Target, a nucleotidyltransferase family protein from Carboxydothermus: MEDKNFILNKLLENKNLLKTYNVSKIGLFGSFVRNEASQTSDIDLLIDFDEPVTIFQFVELKNALEELFKRKVDLGTFDAIKPVIMENILREAIIIEGL

Starting binder, a nanobody (VHH): QVQLVESGGGLVQAGDSLRLSCAASGRTDNIVLEGWFRQALGKEREFVAVIWWSINRIYYTDSVKGRFTISRDNAKNTVYLQMNSLKPEDTAVYYCARLYRDSGYYNVGDDENYYWGQGTQVTVSS

Folding the sequences together gives this model.
């Protein structure tokens, strides 16, 4: 049963992993939040960092999240949200803070 | 108890400017997101400009970018929308809204958790 609550609980249970990669905030949006996810759906995540990270650290985080969920993760940053996606985010995103 | 009161709407001509104000009373702490939304006749409500405090970002919808500016006067607990170069397409009821954080996570898309103003009509004639 991989719904939005499963994703959220996994993230909350793994705060140490997120802190290792300097993640300060994480947002869930897309098909999992809308309860429209299939067995092949990607997990759509947005992140913010406390300190700058290298591209290698970003890729490592993406890989670690994919290992955690055993599913492809589409990982972006709040800085780079495209305007067309912003409407969707304001309608649906769930944000975890205090990491 | 949070109350939001918009003002500054009206009838103007294309190319004119208007400044909307949203005076808030009550709680001033733990604001996650605040800003302006609009709803044109027969359309869904859309965001116009928001200050997303928890991620320290300001966002504008594409159609207003470069023409509208959101700002806040903390002393007055008031948010403004400066609307320049108005177009007939900007005709709508404009609402201000606020979302507060009460837990370690929040759903930005749950309209029921927002506080909404009554709305102010902006009409732009050609």
């Amino acid at each position: 049963m991989e719904d939005k609550n499963f994703i959220l609980n996994k993230l909350l249970e793994n705060k140490n992993l997120l802190k290792t990669y300097n993640v300060s905030k994480i947002g869930l949006f897309g098909s999992f939040v809308r309860n429209e996810a299939s067995q092949t759906s990607d997990i759509d995540l947005l992140i913010d960092f406390d300190e700058p990270v290298t591209i290698f650290q970003f890729v490592e985080l993406k890989n670690a999240l994919e290992e955690l969920f055993k599913r492809k993760v589409d990982l972006g940053t709040f800085d780079a949200i495209k305007p067309v996606i912003m409407e969707n985010i304001l309608r649906e995103a769930i944000i975890i803070e205090g990491l | 108890q949070v109350q939001l009161v918009e003002s500054g709407g009206g009838l103007v001509q294309a190319g004119d400017s208007l400044r909307l104000s949203c005076a808030a009373s009550g709680r001033t702490d733990n604001i996650v997101l605040e800003g302006w939304f609009r709803q044109a006749l027969g359309k869904e409500r859309e965001f116009v400009a928001v200050i997303w405090w928890s991620i320290n970002r300001i966002y504008y919808t594409d159609s207003v970018k470069g023409r509208f500016t959101i700002s806040r006067d903390n002393a007055k607990n008031t948010v403004y929308l400066q609307m320049n170069s108005l177009k007939p397409e900007d005709t709508a009821v404009y609402y201000c809204a606020r979302l507060y954080r009460d837990s370690g996570y929040y759903n930005v898309g749950d309209d029921e958790n927002y506080y909404w103003g009554q709305g102010t009509q902006v009409t732009v004639s050609s």

The site centred on a target helix bearing M86, I89 and L90 and the adjoining strand, I94 to I96. The binder's CDR3 paired with the target backbone from A93 to E97, its framework residue F47 lay against the helix, and its CDR2 reached across to target K25, F78 and D79. Residues are numbered sequentially along each chain, not by an antibody scheme.

All structures were models, and computation, not experiment, decided whether a mutation strengthened binding, weakened it or left it alone. Each variant was compared with its parent, the best design up to that point.

## Y114→W

The CDR3 mutation Y114→W made predicted binding much stronger. The tyrosine had made no consistent contact with the target, whereas the tryptophan rested against target L90. Binder L33 and F37 also closed on L90, and binder F47 reached target P83. The larger indole ring may have helped to assemble a hydrophobic cluster around the leucine. This variant became the parent.

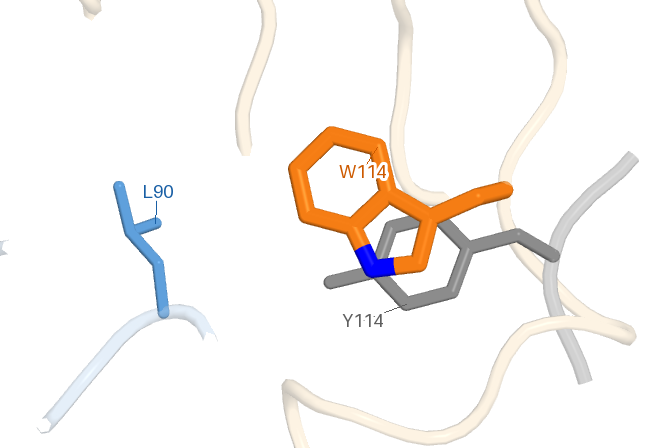
Y114→W beside target L90, with the old side chain in gray, the new one in orange and the target in blue. The close-ups each come from a single predicted structure, whose polar contacts are dashed; the description keeps to bonds found in a majority of the models.

## G104→P

G104→P, also in CDR3, left predicted binding essentially unchanged and was not retained. Proline kept the glycine's main-chain hydrogen bond with target E97 and added side-chain contact with the same residue. The loop evidently accommodated a rigid ring here without profiting from it.

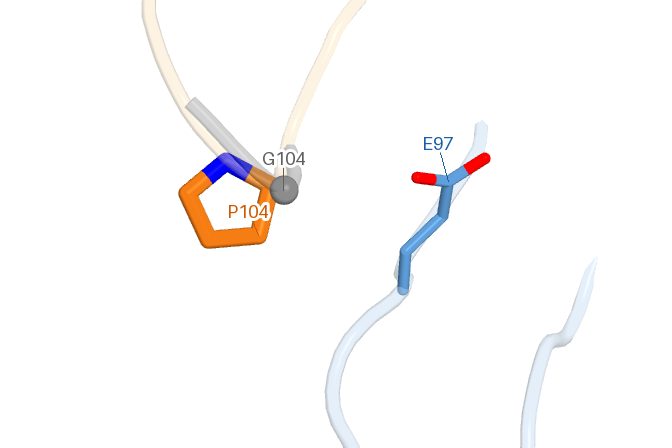
G104→P with target E97.

## I31→L

The CDR1 variant I31→L performed about as well as the parent in silico. Neither isomer made steady contact with the target, consistent with a position outside the interface. Binder L33 lost its contact with target L90 at no evident cost. The parent was kept.

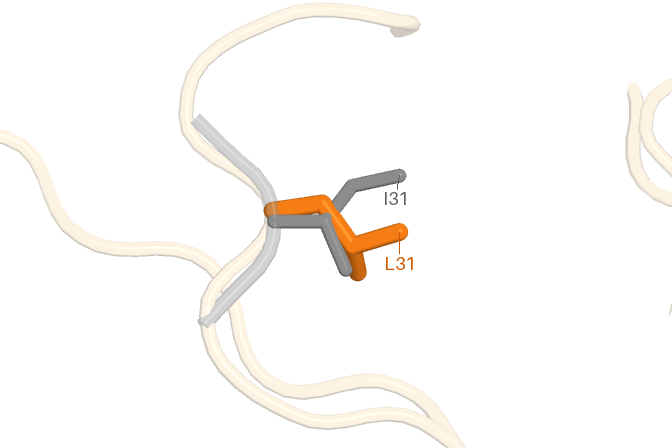
I31→L, with no target residue near enough to be shown.

## Y59→I

Predicted binding was far weaker after Y59→I in CDR2. The tyrosine had lain against target I81 and M86 while hydrogen bonding to the backbone of target F78. Isoleucine, shorter and without a hydroxyl, reached only M86, and the backbone hydrogen bond from binder F47 to target E87 also disappeared. This pocket probably suited a nonpolar ring with a polar tip, and Y59 stayed.

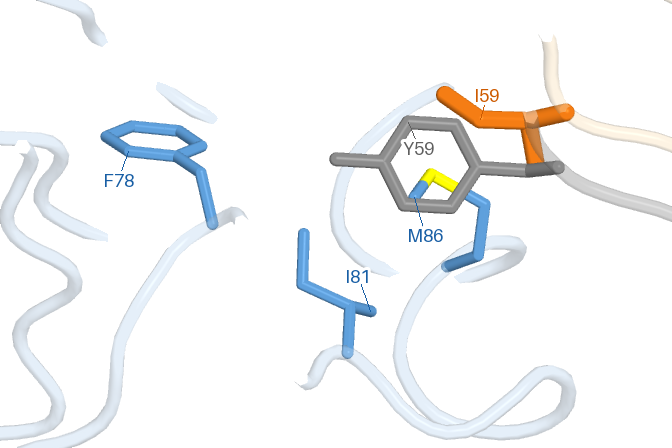
Y59→I with target F78, I81 and M86.

## G109→R

With G109→R in CDR3, the design underperformed by a wide margin in silico and was discarded. The glycine had only grazed target residues L90 to A93. Arginine pressed against target R91, while neighbouring binder V108 lost contact with target I95. Added bulk near the target backbone, or the meeting of two positive side chains, could have disturbed the loop.

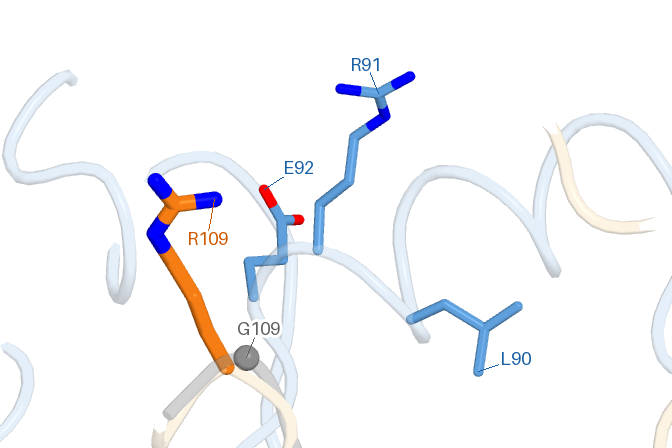
G109→R with target L90, R91 and E92.

## Y106→D

Y106→D, in the middle of CDR3, sharply weakened predicted binding and was rejected. Aspartate preserved the main-chain hydrogen bond and packing with target I95. However, where the tyrosine had rested on target E97 and hydrogen bonded to it, two negative charges now lay close together. Binder G104 also lost its backbone bond with E97, and binder N107 left target I94, suggesting that the disturbance spread along the loop.

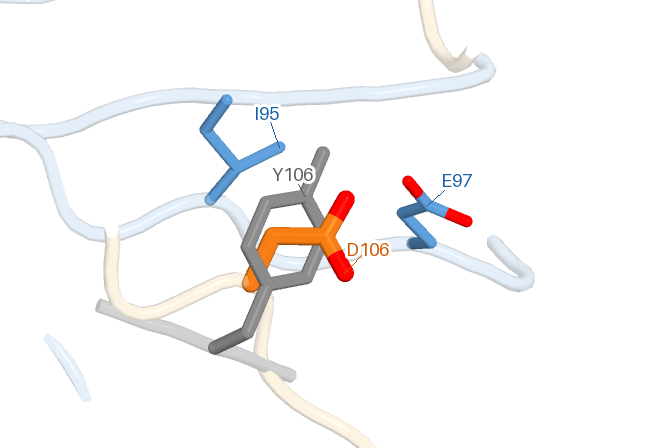
Y106→D with target I95 and E97.

## I55→F

In CDR2, I55→F made little difference to predicted binding. Phenylalanine maintained the isoleucine's contacts with target K25 and F78 and extended to target D48, while binder L33 slipped away from target L90. There appeared to be room for a larger side chain but no net reward for it, so the parent stood.

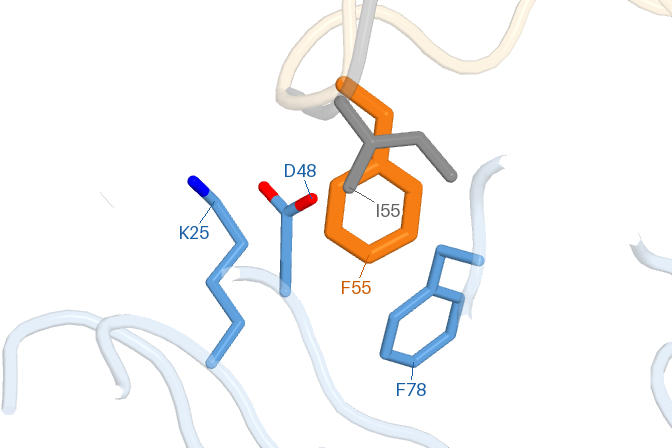
I55→F with target K25, D48 and F78.

## Y106→V

The CDR3 variant Y106→V greatly underperformed the parent in silico. Valine kept the backbone bond with target I95 and still touched target E97, but lacked the tyrosine's packing against I95 and its hydrogen bond to E97. Binder G104 again lost its bond with E97, and binder V108 its contact with I95. Since an uncharged replacement was also very costly, repulsion was unlikely to be the whole explanation for the aspartate result. The ring and hydroxyl probably mattered in themselves, and Y106 was retained.

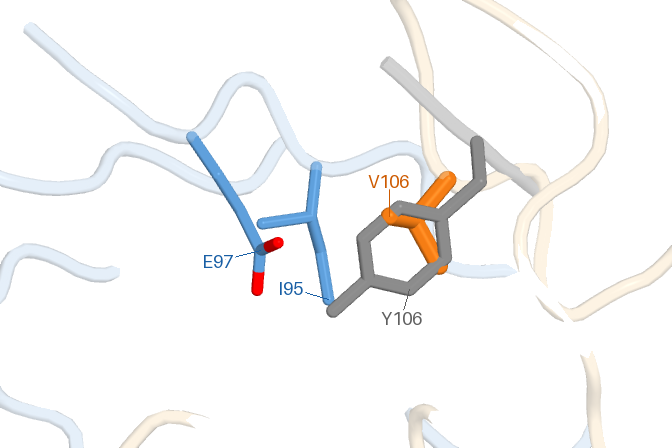
Y106→V with target I95 and E97.

## S54→T

Predicted binding held steady with S54→T in CDR2. Like serine, threonine hydrogen bonded to target E97 and, through its backbone, to target K25. It also packed against E97, but the extra methyl group brought no apparent advantage, and the mutation was not carried forward.

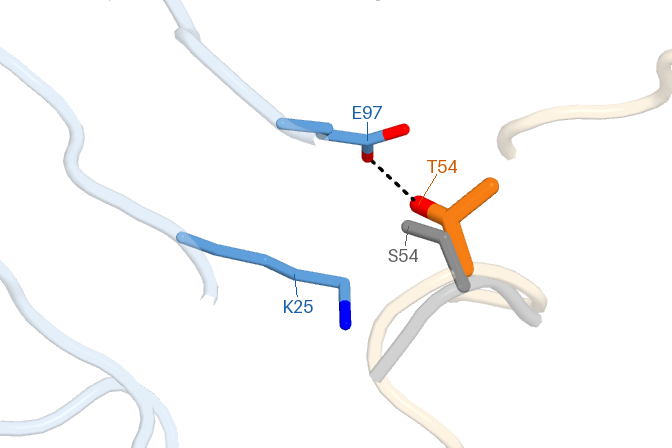
S54→T with target K25 and E97.

## L33→F

L33→F in CDR1 gave weaker predicted binding. The leucine had touched only target L90, whereas phenylalanine reached M86 as well. Elsewhere, binder R57 lost its salt bridge with target D79, and binder V108 its contact with target I95. The larger ring may have gained local contact at the expense of the overall fit. Leucine remained.

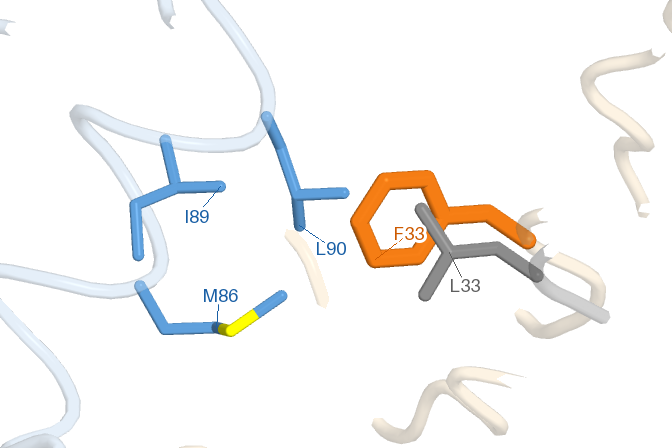
L33→F with target M86, I89 and L90.

## Y105→G

The CDR3 variant Y105→G underperformed in silico and was set aside. The tyrosine had covered a hydrophobic patch of target L8, I94 and I96, while glycine merely brushed target I95 and E97. Hydrogen bonds from binder S54 and G104 to E97 were lost too, as was the packing of binder R57 against target D79. Removing the side chain probably both uncovered the patch and loosened the loop.

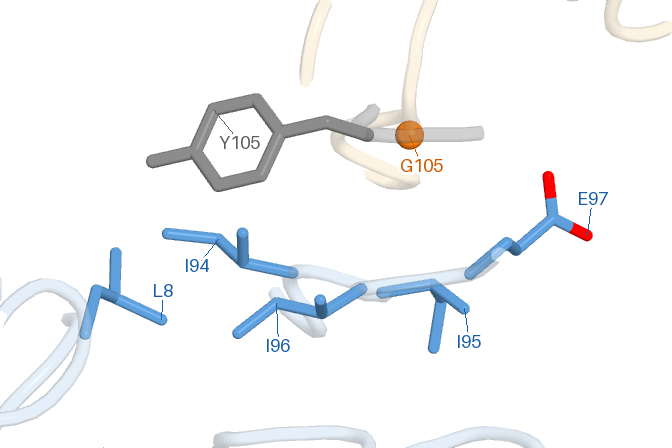
Y105→G with target L8, I94, I95, I96 and E97.

## Y105→I

At the same position, Y105→I outperformed the parent in silico. Isoleucine kept the contact with target I96 and exchanged those with target L8 and I94 for one with L12. Together with the glycine result, this suggested a need for a hydrophobic side chain, though not an aromatic one. Isoleucine is also β-branched and favours an extended backbone, which may have suited pairing with the target strand. This variant, carrying both Y114→W and Y105→I, became the parent.

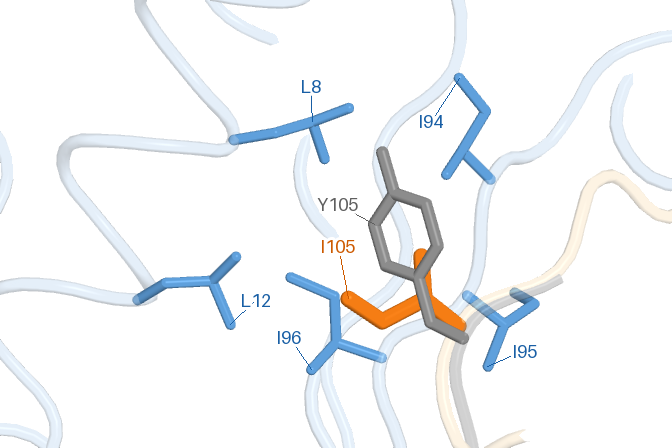
Y105→I with target L8, L12, I94, I95 and I96.

## W114→E

Predicted binding fell steeply with W114→E in CDR3. In the current parent the tryptophan only skimmed target L90, yet the glutamate variant could not be placed reliably on the target, so its contacts were unknown. Such light direct contact did not explain so large a loss. The tryptophan may have supported the binder's own hydrophobic surface facing L90, a role that a charged side chain would fill poorly. W114 was kept.

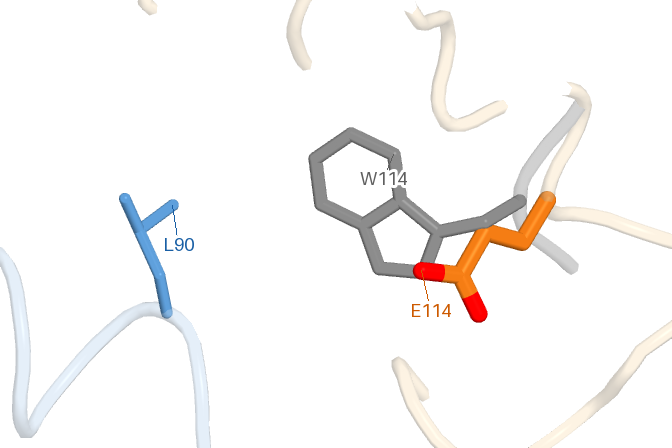
W114→E with target L90, the variant superimposed on the parent's pose.

## I55→R

The CDR2 variant I55→R roughly matched the parent in silico and was not adopted. Arginine gave up the isoleucine's contacts with target K25 and F78, instead lying against target D48 in a salt bridge and hydrogen bonding to the backbone of target F49. Binder R57 also gained a salt bridge with D48. Meanwhile, binder S54 bonded to K25 through its side chain instead of its backbone and released target E97, and binder W52 lost contact with target M86. The gains and losses apparently cancelled.

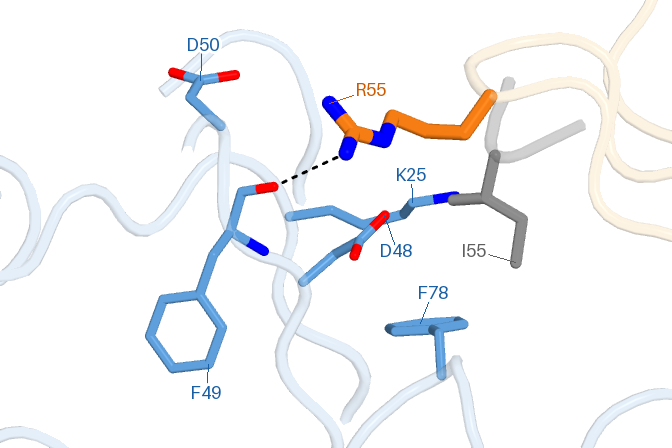
I55→R with target K25, D48, F49, D50 and F78.

## R57→K

R57→K in CDR2 had no appreciable effect on predicted binding. Lysine still lay against target D79 but did not reproduce the arginine's salt bridge. That ion pair therefore seemed to contribute little, and its loss alone was unlikely to explain the L33→F result. The parent was unchanged.

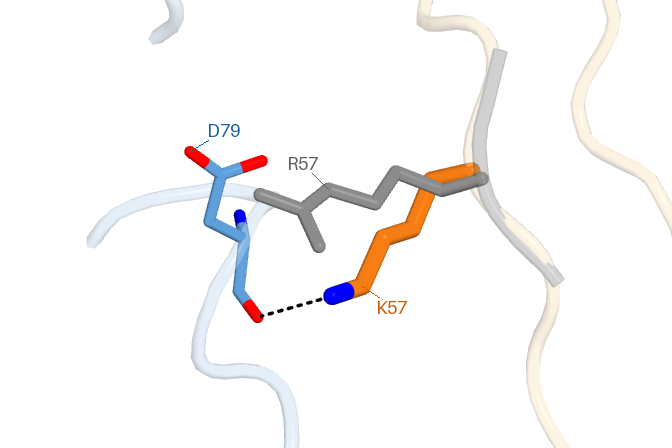
R57→K with target D79.

## S54→H

Predicted binding was weaker with S54→H in CDR2. Histidine made only glancing contact with target K25 and E97, to both of which the serine had hydrogen bonded. Given that threonine had been tolerated, the position appeared to suit a small hydroxyl-bearing residue better than a bulky ring. Serine stayed.

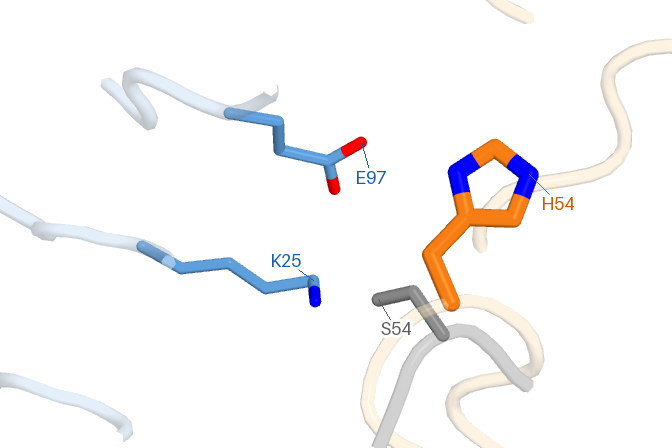
S54→H with target K25 and E97.

## V108→T

V108→T in CDR3 was about level with the parent in silico. Threonine kept the valine's contact with target L90 and its main-chain bond with target A93. It traded packing against A93 and I95 for hydrogen bonds to the target backbone at I89, E92 and A93, and binder R45 gained a backbone hydrogen bond to target R91. The new bonds may only have repaid the lost packing and the cost of taking a hydroxyl out of water. Valine was retained.

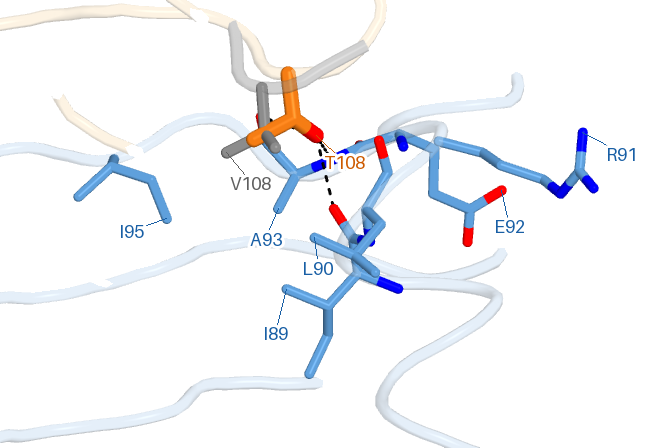
V108→T with target I89, L90, R91, E92, A93 and I95.

## The resulting design and the target's preferences

The best design combined Y105→I and Y114→W. Its interface was modelled with confidence, and its predicted binding was far stronger than that of the starting nanobody.

Final sequence: QVQLVESGGGLVQAGDSLRLSCAASGRTDNIVLEGWFRQALGKEREFVAVIWWSINRIYYTDSVKGRFTISRDNAKNTVYLQMNSLKPEDTAVYYCARLYRDSGIYNVGDDENWYWGQGTQVTVSS

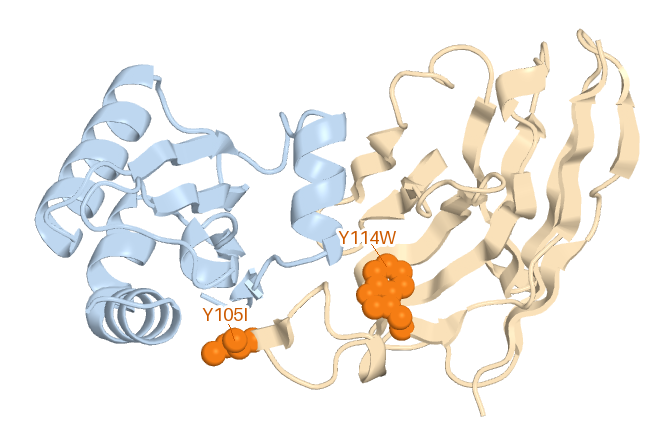
The final complex, with the target in pale blue, the binder in pale orange and the side chains changed by Y105→I and Y114→W as orange spheres.

The predictions favoured a binder that surrounded target L90 with hydrophobic side chains while pairing CDR3 with the neighbouring strand. Binder L33, F37, F47 and V108 met that leucine, and binder W52 spanned helix and strand, although F37, F47 and W52 were never varied. Tryptophan was the best residue tried at binder position 114, despite little direct contact in the final model. Along the strand, the preferred binder residues were an aliphatic isoleucine at 105, against target L12 and I96, and a tyrosine at 106, engaging target I95 and E97. In CDR2, the models favoured a tyrosine at 59, able to reach the backbone of target F78, and a small hydroxyl-bearing side chain at 54.

Binder positions 31, 55, 57, 104 and 108 accepted the replacements tried without clear gain, even where these added contacts. The predictions argued against extra bulk at 33 or a ring at 54, arginine in place of G109, removal of the side chain at 105, smaller substitutes for Y59 and Y106, and negative charge at 106 or 114.